# Nanobody mutations against a carrier domain-containing protein

The target, a carrier domain-containing protein: MSVKSARPRPAEQTRTGDPVTENRAAVCKAAYERPADELEEQVACVIAEVLDVDLVGRRDSFYDFGGTSLAAIRICARIERRLGLRVDPAWLLEHDELADFAEQIRLGAA

The starting nanobody, numbered sequentially along its chain: QVQLVESGGGLVQPGGSLRLSCAASGFTFSDAFLTWVRQAPGKGPEWIADIYGDPTWYRDDSTKGRFTISRDNAKNTLYLQMTSLKPEDTALYYCTARDLSGGSWYNNPDYRGPGTQVTVSS

All structures were computed, and every statement about binding comes from a predicted interface rather than a measurement.

## Step 1: Y58→T

With Y58→T engineered into CDR2, the target was predicted to find the nanobody an essentially unchanged partner. The tyrosine had only grazed target R15, and threonine made no steady contact. The pose shifted, separating binder W47, Y52 and D61 from target R81, I73 and D18, respectively, at no evident cost. The starting design remained the template, the best design so far and the basis for the next mutation.

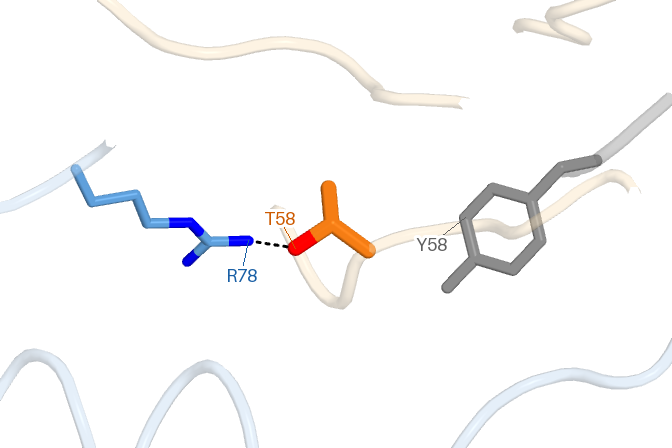
Y58→T near target R78, with the old binder laid onto the new pose, the old side chain gray, the new one orange and the target blue. Throughout, dashed lines are the polar contacts of just the one model drawn; only those that persist from model to model count as bonds in the text.

## Step 2: Y58→P

After Y58→P, predicted affinity was about level with the template's. Proline rested against target R15, while a shift in pose took binder W47 off target A77 and binder D61 off target D18. Since neither replacement mattered much, the aromatic ring at 58 probably contributed little. The template kept its tyrosine.

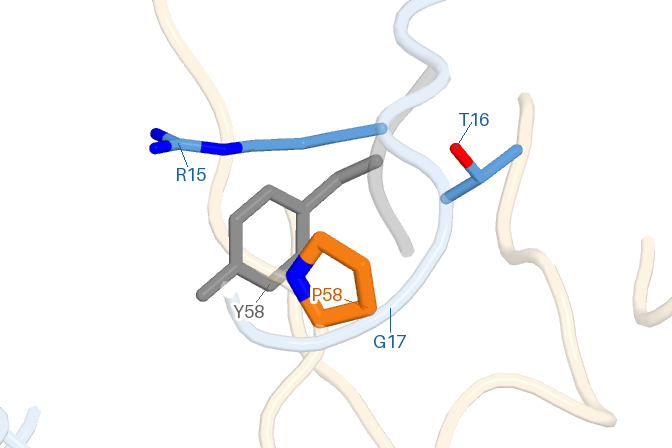
Y58→P with target R15, T16 and G17, the old binder overlaid on the new pose.

## Step 3: R59→N

The prediction for R59→N, also in CDR2, was an improvement. The arginine had brushed target R15, whereas asparagine had no steady partner, and in the shifted pose binder D61 left target D18 and P19. No new contact explained the gain, although removing a positive charge may have eased repulsion from this arginine-rich target. The variant became the template.

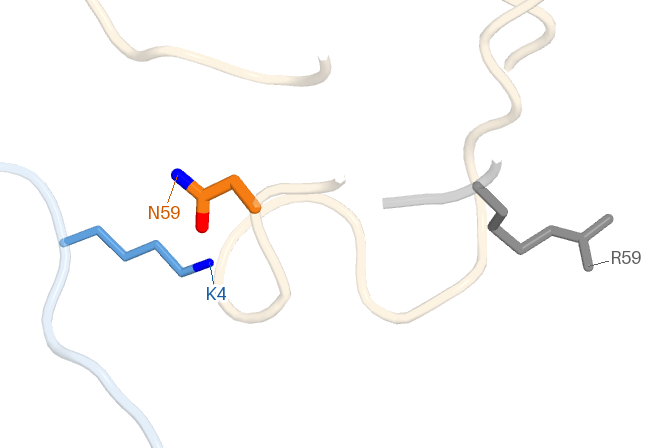
R59→N with target K4, the old binder overlaid on the new pose.

## Step 4: P55→L

In modelled binding, the P55→L variant was impaired. The backbone of this CDR2 proline had formed a hydrogen bond with target R74; leucine lost it and only skimmed target L70. As the binder moved, its D50 stopped packing against target R74 and its W57 against target R78. A marginal hydrophobic contact apparently could not repay those losses, and the mutation was dropped.

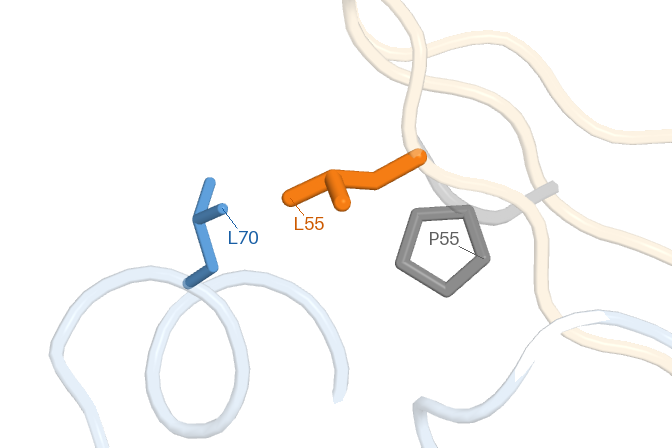
P55→L beside target L70.

## Step 5: T56→N

The computed outlook for T56→N was likely neutral. Both small polar side chains made only glancing contact with target R74 from CDR2. Elsewhere, binder T35 gained a hydrogen bond to target R81 and binder D60 met target R9, but these brought no clear benefit, so the template stood.

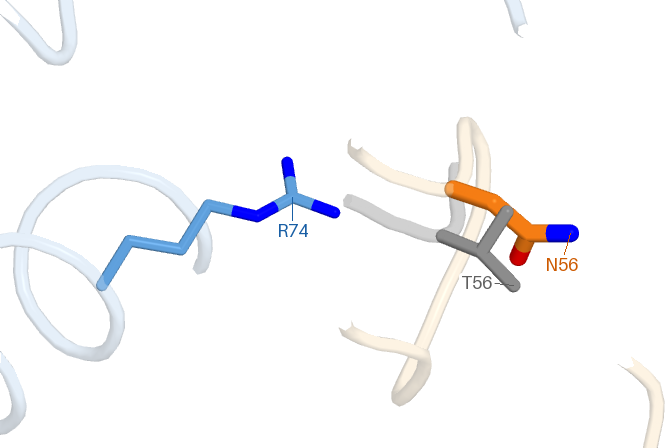
T56→N beside target R74.

## Step 6: P55→Q

Given P55→Q, the nanobody was predicted to be a looser partner for the target. Glutamine packed against target L70 in place of the backbone hydrogen bond to R74. In the altered pose, binder F33 and D50 both left target R74, and D50 formed its salt bridge with target R81 instead. The new contacts seemed a poor exchange here, and the template retained proline.

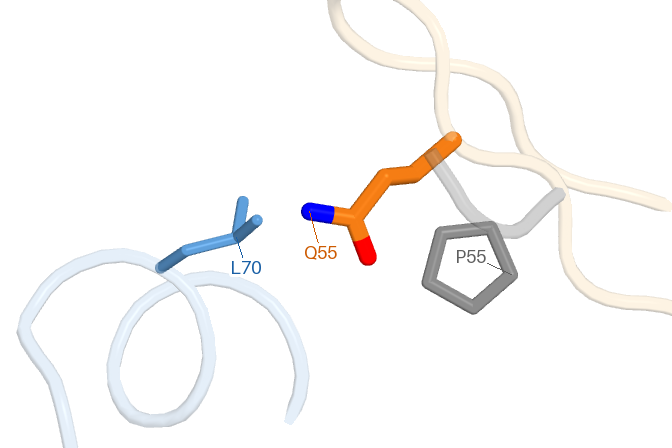
P55→Q with target L70, the old binder overlaid on the new pose.

## Step 7: W57→Y

After W57→Y in CDR2, the binder showed a large loss in predicted affinity relative to the template. Tryptophan had lain against both target R74 and R78, while tyrosine reached only R74. A broad, electron-rich indole suits the flat, charged ends of arginines, and the smaller ring presumably could not span the pair. Tryptophan stayed.

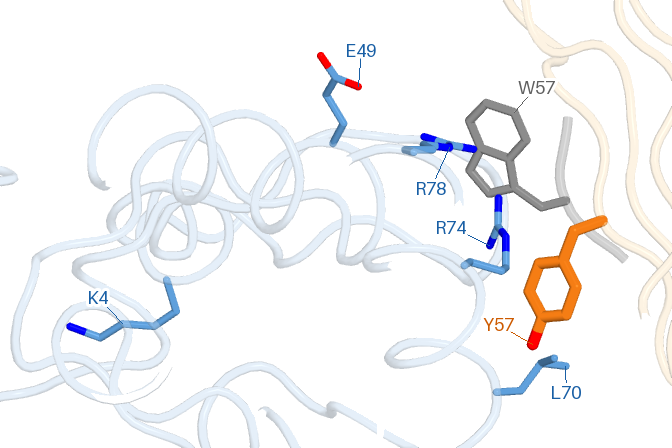
W57→Y among target K4, E49, L70, R74 and R78.

## Step 8: D50→K

D50→K amounted to a major predicted setback. The CDR2 aspartate had packed against target R74 and formed a salt bridge with it. The lysine variant could not be placed with confidence, so its contacts were unknown, but replacing an acid with a base beside an arginine plausibly turned attraction into repulsion. It was discarded.

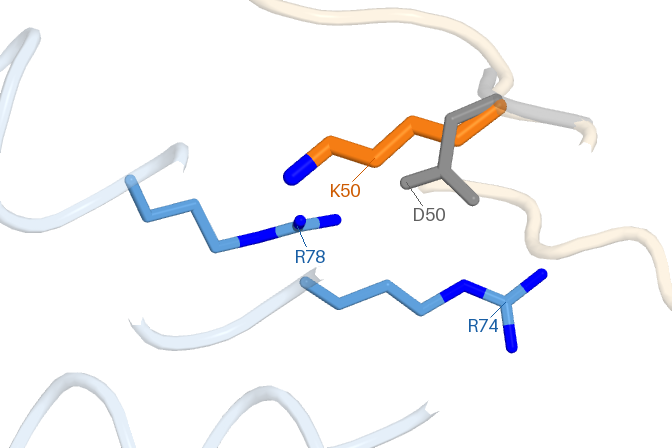
D50→K laid onto the earlier pose, with target R74 and R78.

## Step 9: T56→Q

As far as predicted binding went, the T56→Q variant was about unchanged. The longer amide lightly touched target R7 as well as R74, and a shift brought binder P55 against target S5 and A6. These additions near the target's N-terminus seemed to be worth little, and threonine was retained.

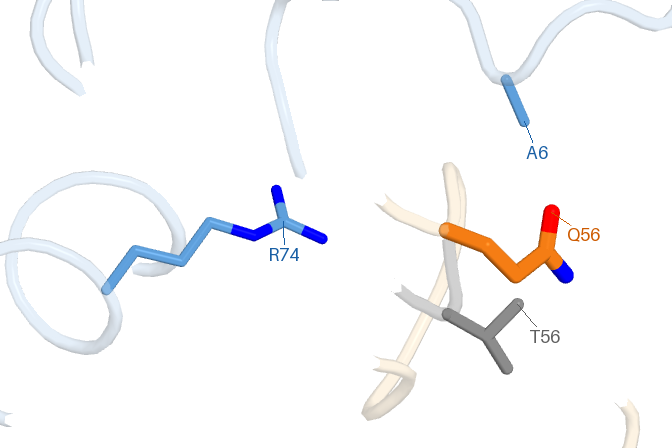
T56→Q with target A6 and R74.

## Step 10: D50→W

For D50→W, the modelled binding outlook was strongly negative. Tryptophan could not reproduce the aspartate's salt bridge to target R74, and no reliable pose emerged. With a neutral replacement failing as well as a positive one, loss of the acid was a likely common cause, though both were also larger and might have crowded the site. The template kept D50.

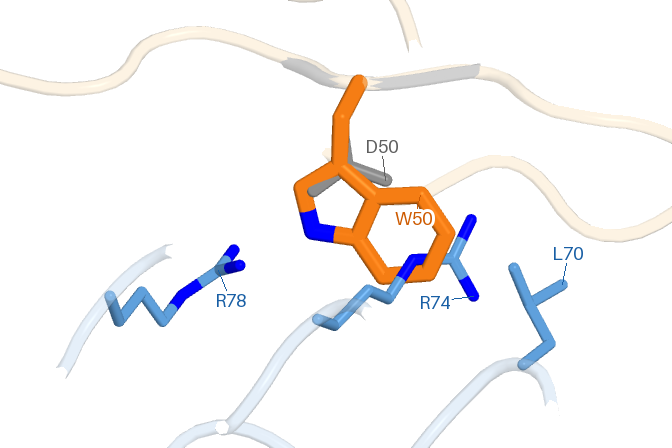
D50→W laid onto the earlier pose, with target L70, R74 and R78.

## Step 11: W105→M

With W105→M built into CDR3, the target was expected to hold the nanobody more loosely. Tryptophan had covered target I73, C76, A77, E80 and P89, making hydrogen bonds to E80 and the backbone of V87. Methionine preserved the hydrophobic contacts but lost the packing on E80 and both bonds. The site appeared to reward polar anchoring as well as a nonpolar surface, and W105 stayed.

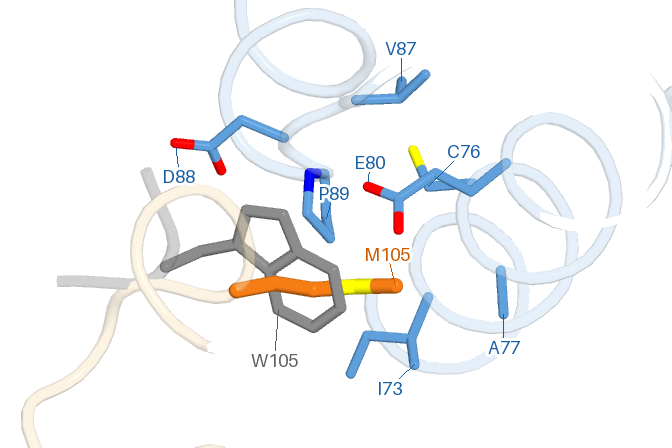
W105→M among target I73, C76, A77, E80, V87, D88 and P89.

## Step 12: W57→A

Following W57→A, computed affinity fell far below the template's. Alanine had no steady contact where the indole had covered target R74 and R78. The pose also moved, breaking the backbone hydrogen bond from binder P55 to target R74, which suggested that the tryptophan helped seat the neighbouring loop. The mutation was not kept.

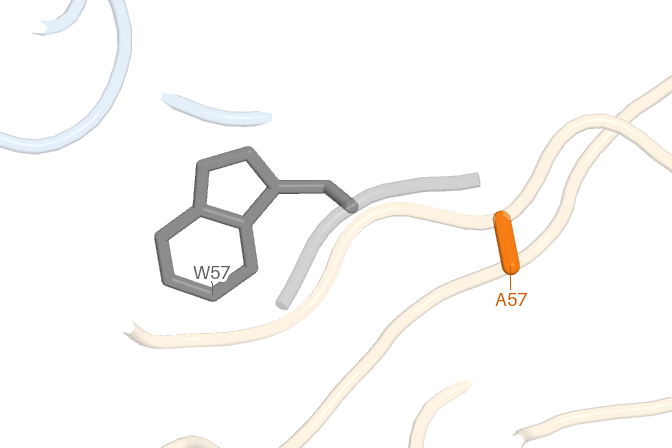
W57→A, the old binder overlaid on the new pose, with no target residue near enough to draw.

## Step 13: W57→S

The computed verdict on W57→S was a setback. Serine barely reached target R74, and the shifted binder again lost its P55 hydrogen bond, although its V37 gained contact with target R81. That may have softened the loss, but the contacts did not fully explain why serine cost less than tyrosine. Tryptophan, favored over all three replacements, remained in the template.

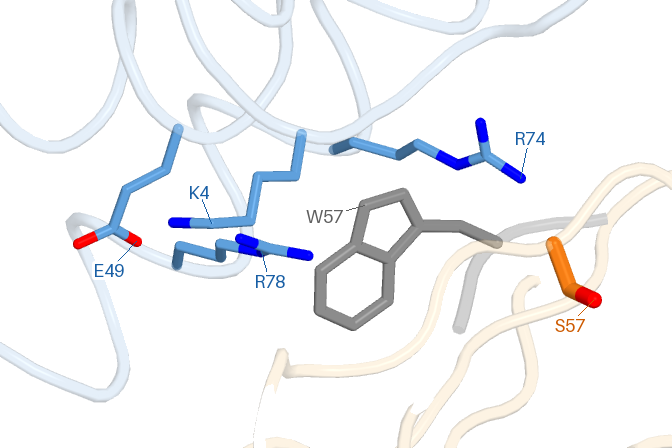
W57→S with target K4, E49, R74 and R78.

## Step 14: T56→F

In predicted binding, the T56→F variant was effectively unchanged. Phenylalanine packed against target V50 and R74, where threonine had merely grazed R74. The loop traded contacts as the pose shifted: binder D54 took over the backbone hydrogen bond to target R74 from P55, binder Y58 met target R78, and binder W57 left both arginines. Gains and losses apparently cancelled, and the template was left alone.

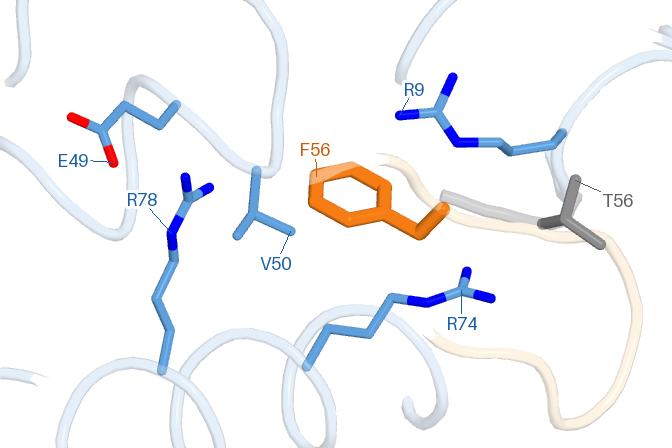
T56→F with target R9, E49, V50, R74 and R78, the old binder overlaid on the new pose.

## Step 15: F33→R

The predicted outlook for F33→R in CDR1 was sharply negative. Phenylalanine had sat against target I73 and R74, and the arginine variant gave no trustworthy pose. It probably both removed a hydrophobic partner for the isoleucine and brought like charges together. The template kept F33.

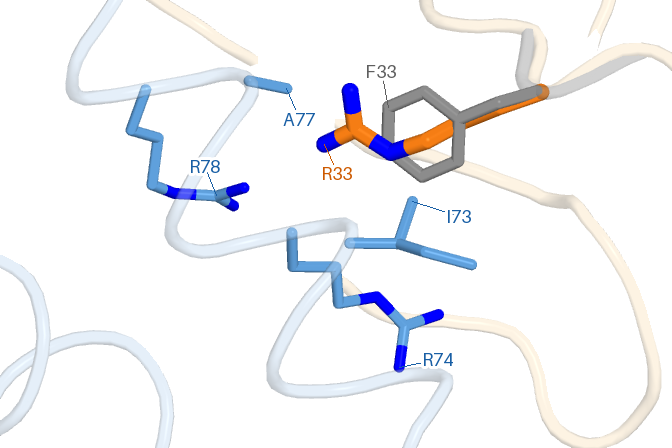
F33→R laid onto the earlier pose, with target I73, R74, A77 and R78.

## Step 16: N108→A

Once N108→A was introduced into CDR3, the target was predicted to find the nanobody a tighter partner. Asparagine had made no steady contact, and alanine just reached target R86, while the pose shifted and binder W105 lost contact with target C76. These contacts hardly accounted for the gain; perhaps the smaller side chain let the loop settle more comfortably. A108 joined N59 in the new template.

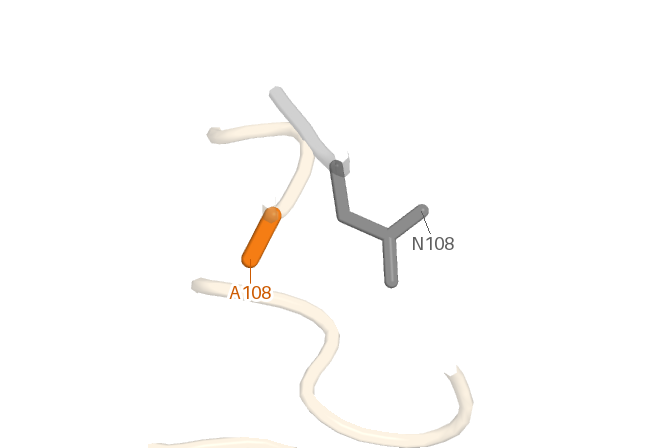
N108→A, the old binder overlaid on the new pose, with no target residue within drawing distance.

## Step 17: P55→E

After P55→E, the binder showed a large gain in predicted affinity over the template. Glutamate itself only brushed target L70, and the backbone hydrogen bond to R74 was gone. In the shifted pose, binder F33 and D50 let go of target R74. Target R81 gained a salt bridge from binder D50 and a hydrogen bond from binder T35, while binder D110 formed a salt bridge with target R86.

Glutamine had caused the same D50 switch on an earlier template and fared worse, so that switch alone was an unlikely explanation. More plausibly, the added negative charge suited this basic surface, helped by the other new polar contacts. The variant became the template.

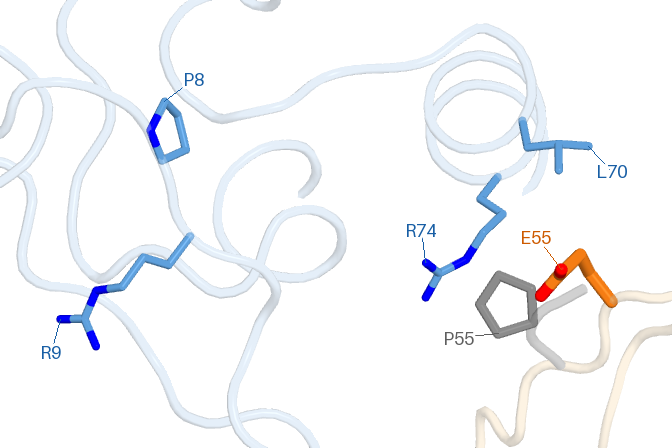
P55→E with target P8, R9, L70 and R74.

## Step 18: E55→R

E55→R came out as a predicted setback. Arginine skimmed target L70 just as glutamate had, but the pose moved and binder D110 lost its salt bridge to target R86. New packing of binder W47 on target R78 and binder Y58 on target R15 did not compensate. The result was consistent with charge mattering more than direct contact at 55, and glutamate stayed.

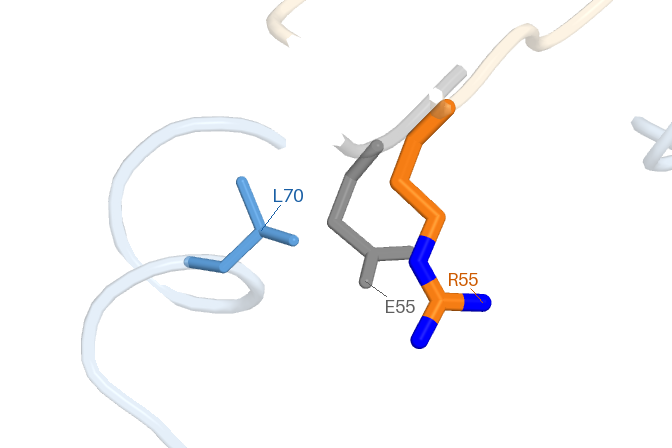
E55→R beside target L70.

## The design carrying P55→E, R59→N and N108→A

The best design overall, predicted to bind far better than the start, was: QVQLVESGGGLVQPGGSLRLSCAASGFTFSDAFLTWVRQAPGKGPEWIADIYGDETWYNDDSTKGRFTISRDNAKNTLYLQMTSLKPEDTALYYCTARDLSGGSWYNAPDYRGPGTQVTVSS

Its interface was modelled with confidence, covering the target's helical face from L70 to R81 and the adjoining stretch from R86 to W91. Two mutated residues had by then acquired hydrogen bonds absent when they were introduced: binder N59 to target R78, and the backbone of binder A108 to target R86.

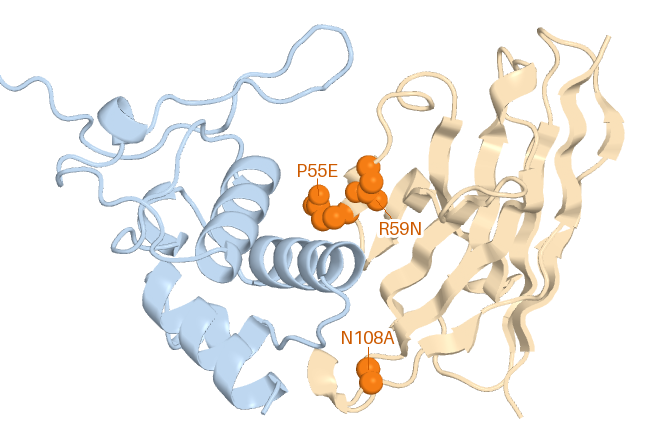
The final complex, with the target pale blue, the binder pale orange and the side chains that differ from the start as orange spheres.

## What this target wants from a binder

The predictions favored aromatic side chains along the target helix. In the final model, binder F33 lay on target I73 and A77, binder W57 on target L70 and R74, and binder W105 reached from the helix to target P89, with hydrogen bonds to E80 and V87. Every replacement tried at these three positions lowered predicted binding. Binder W47, Y52 and Y106 added further packing, though none was varied.

Around that core, the predictions favored acidic and neutral polar partners for the target's arginines: binder D50 and T35 for target R81, binder D110 for target R86, and binder N59 for target R78. They also preferred glutamate at binder position 55 and a small alanine at 108, while positions 56 and 58 were indifferent to the changes tried.

They disfavored shrinking either interface tryptophan tested, putting bulk in place of D50, and placing positive charge at binder positions 33, 50, 55 or 59. Binder R98, salt-bridged to target E80, suggested that a base could be accommodated where an acid awaited it. Otherwise, the models favored meeting this arginine-rich surface with broad rings and negative charge.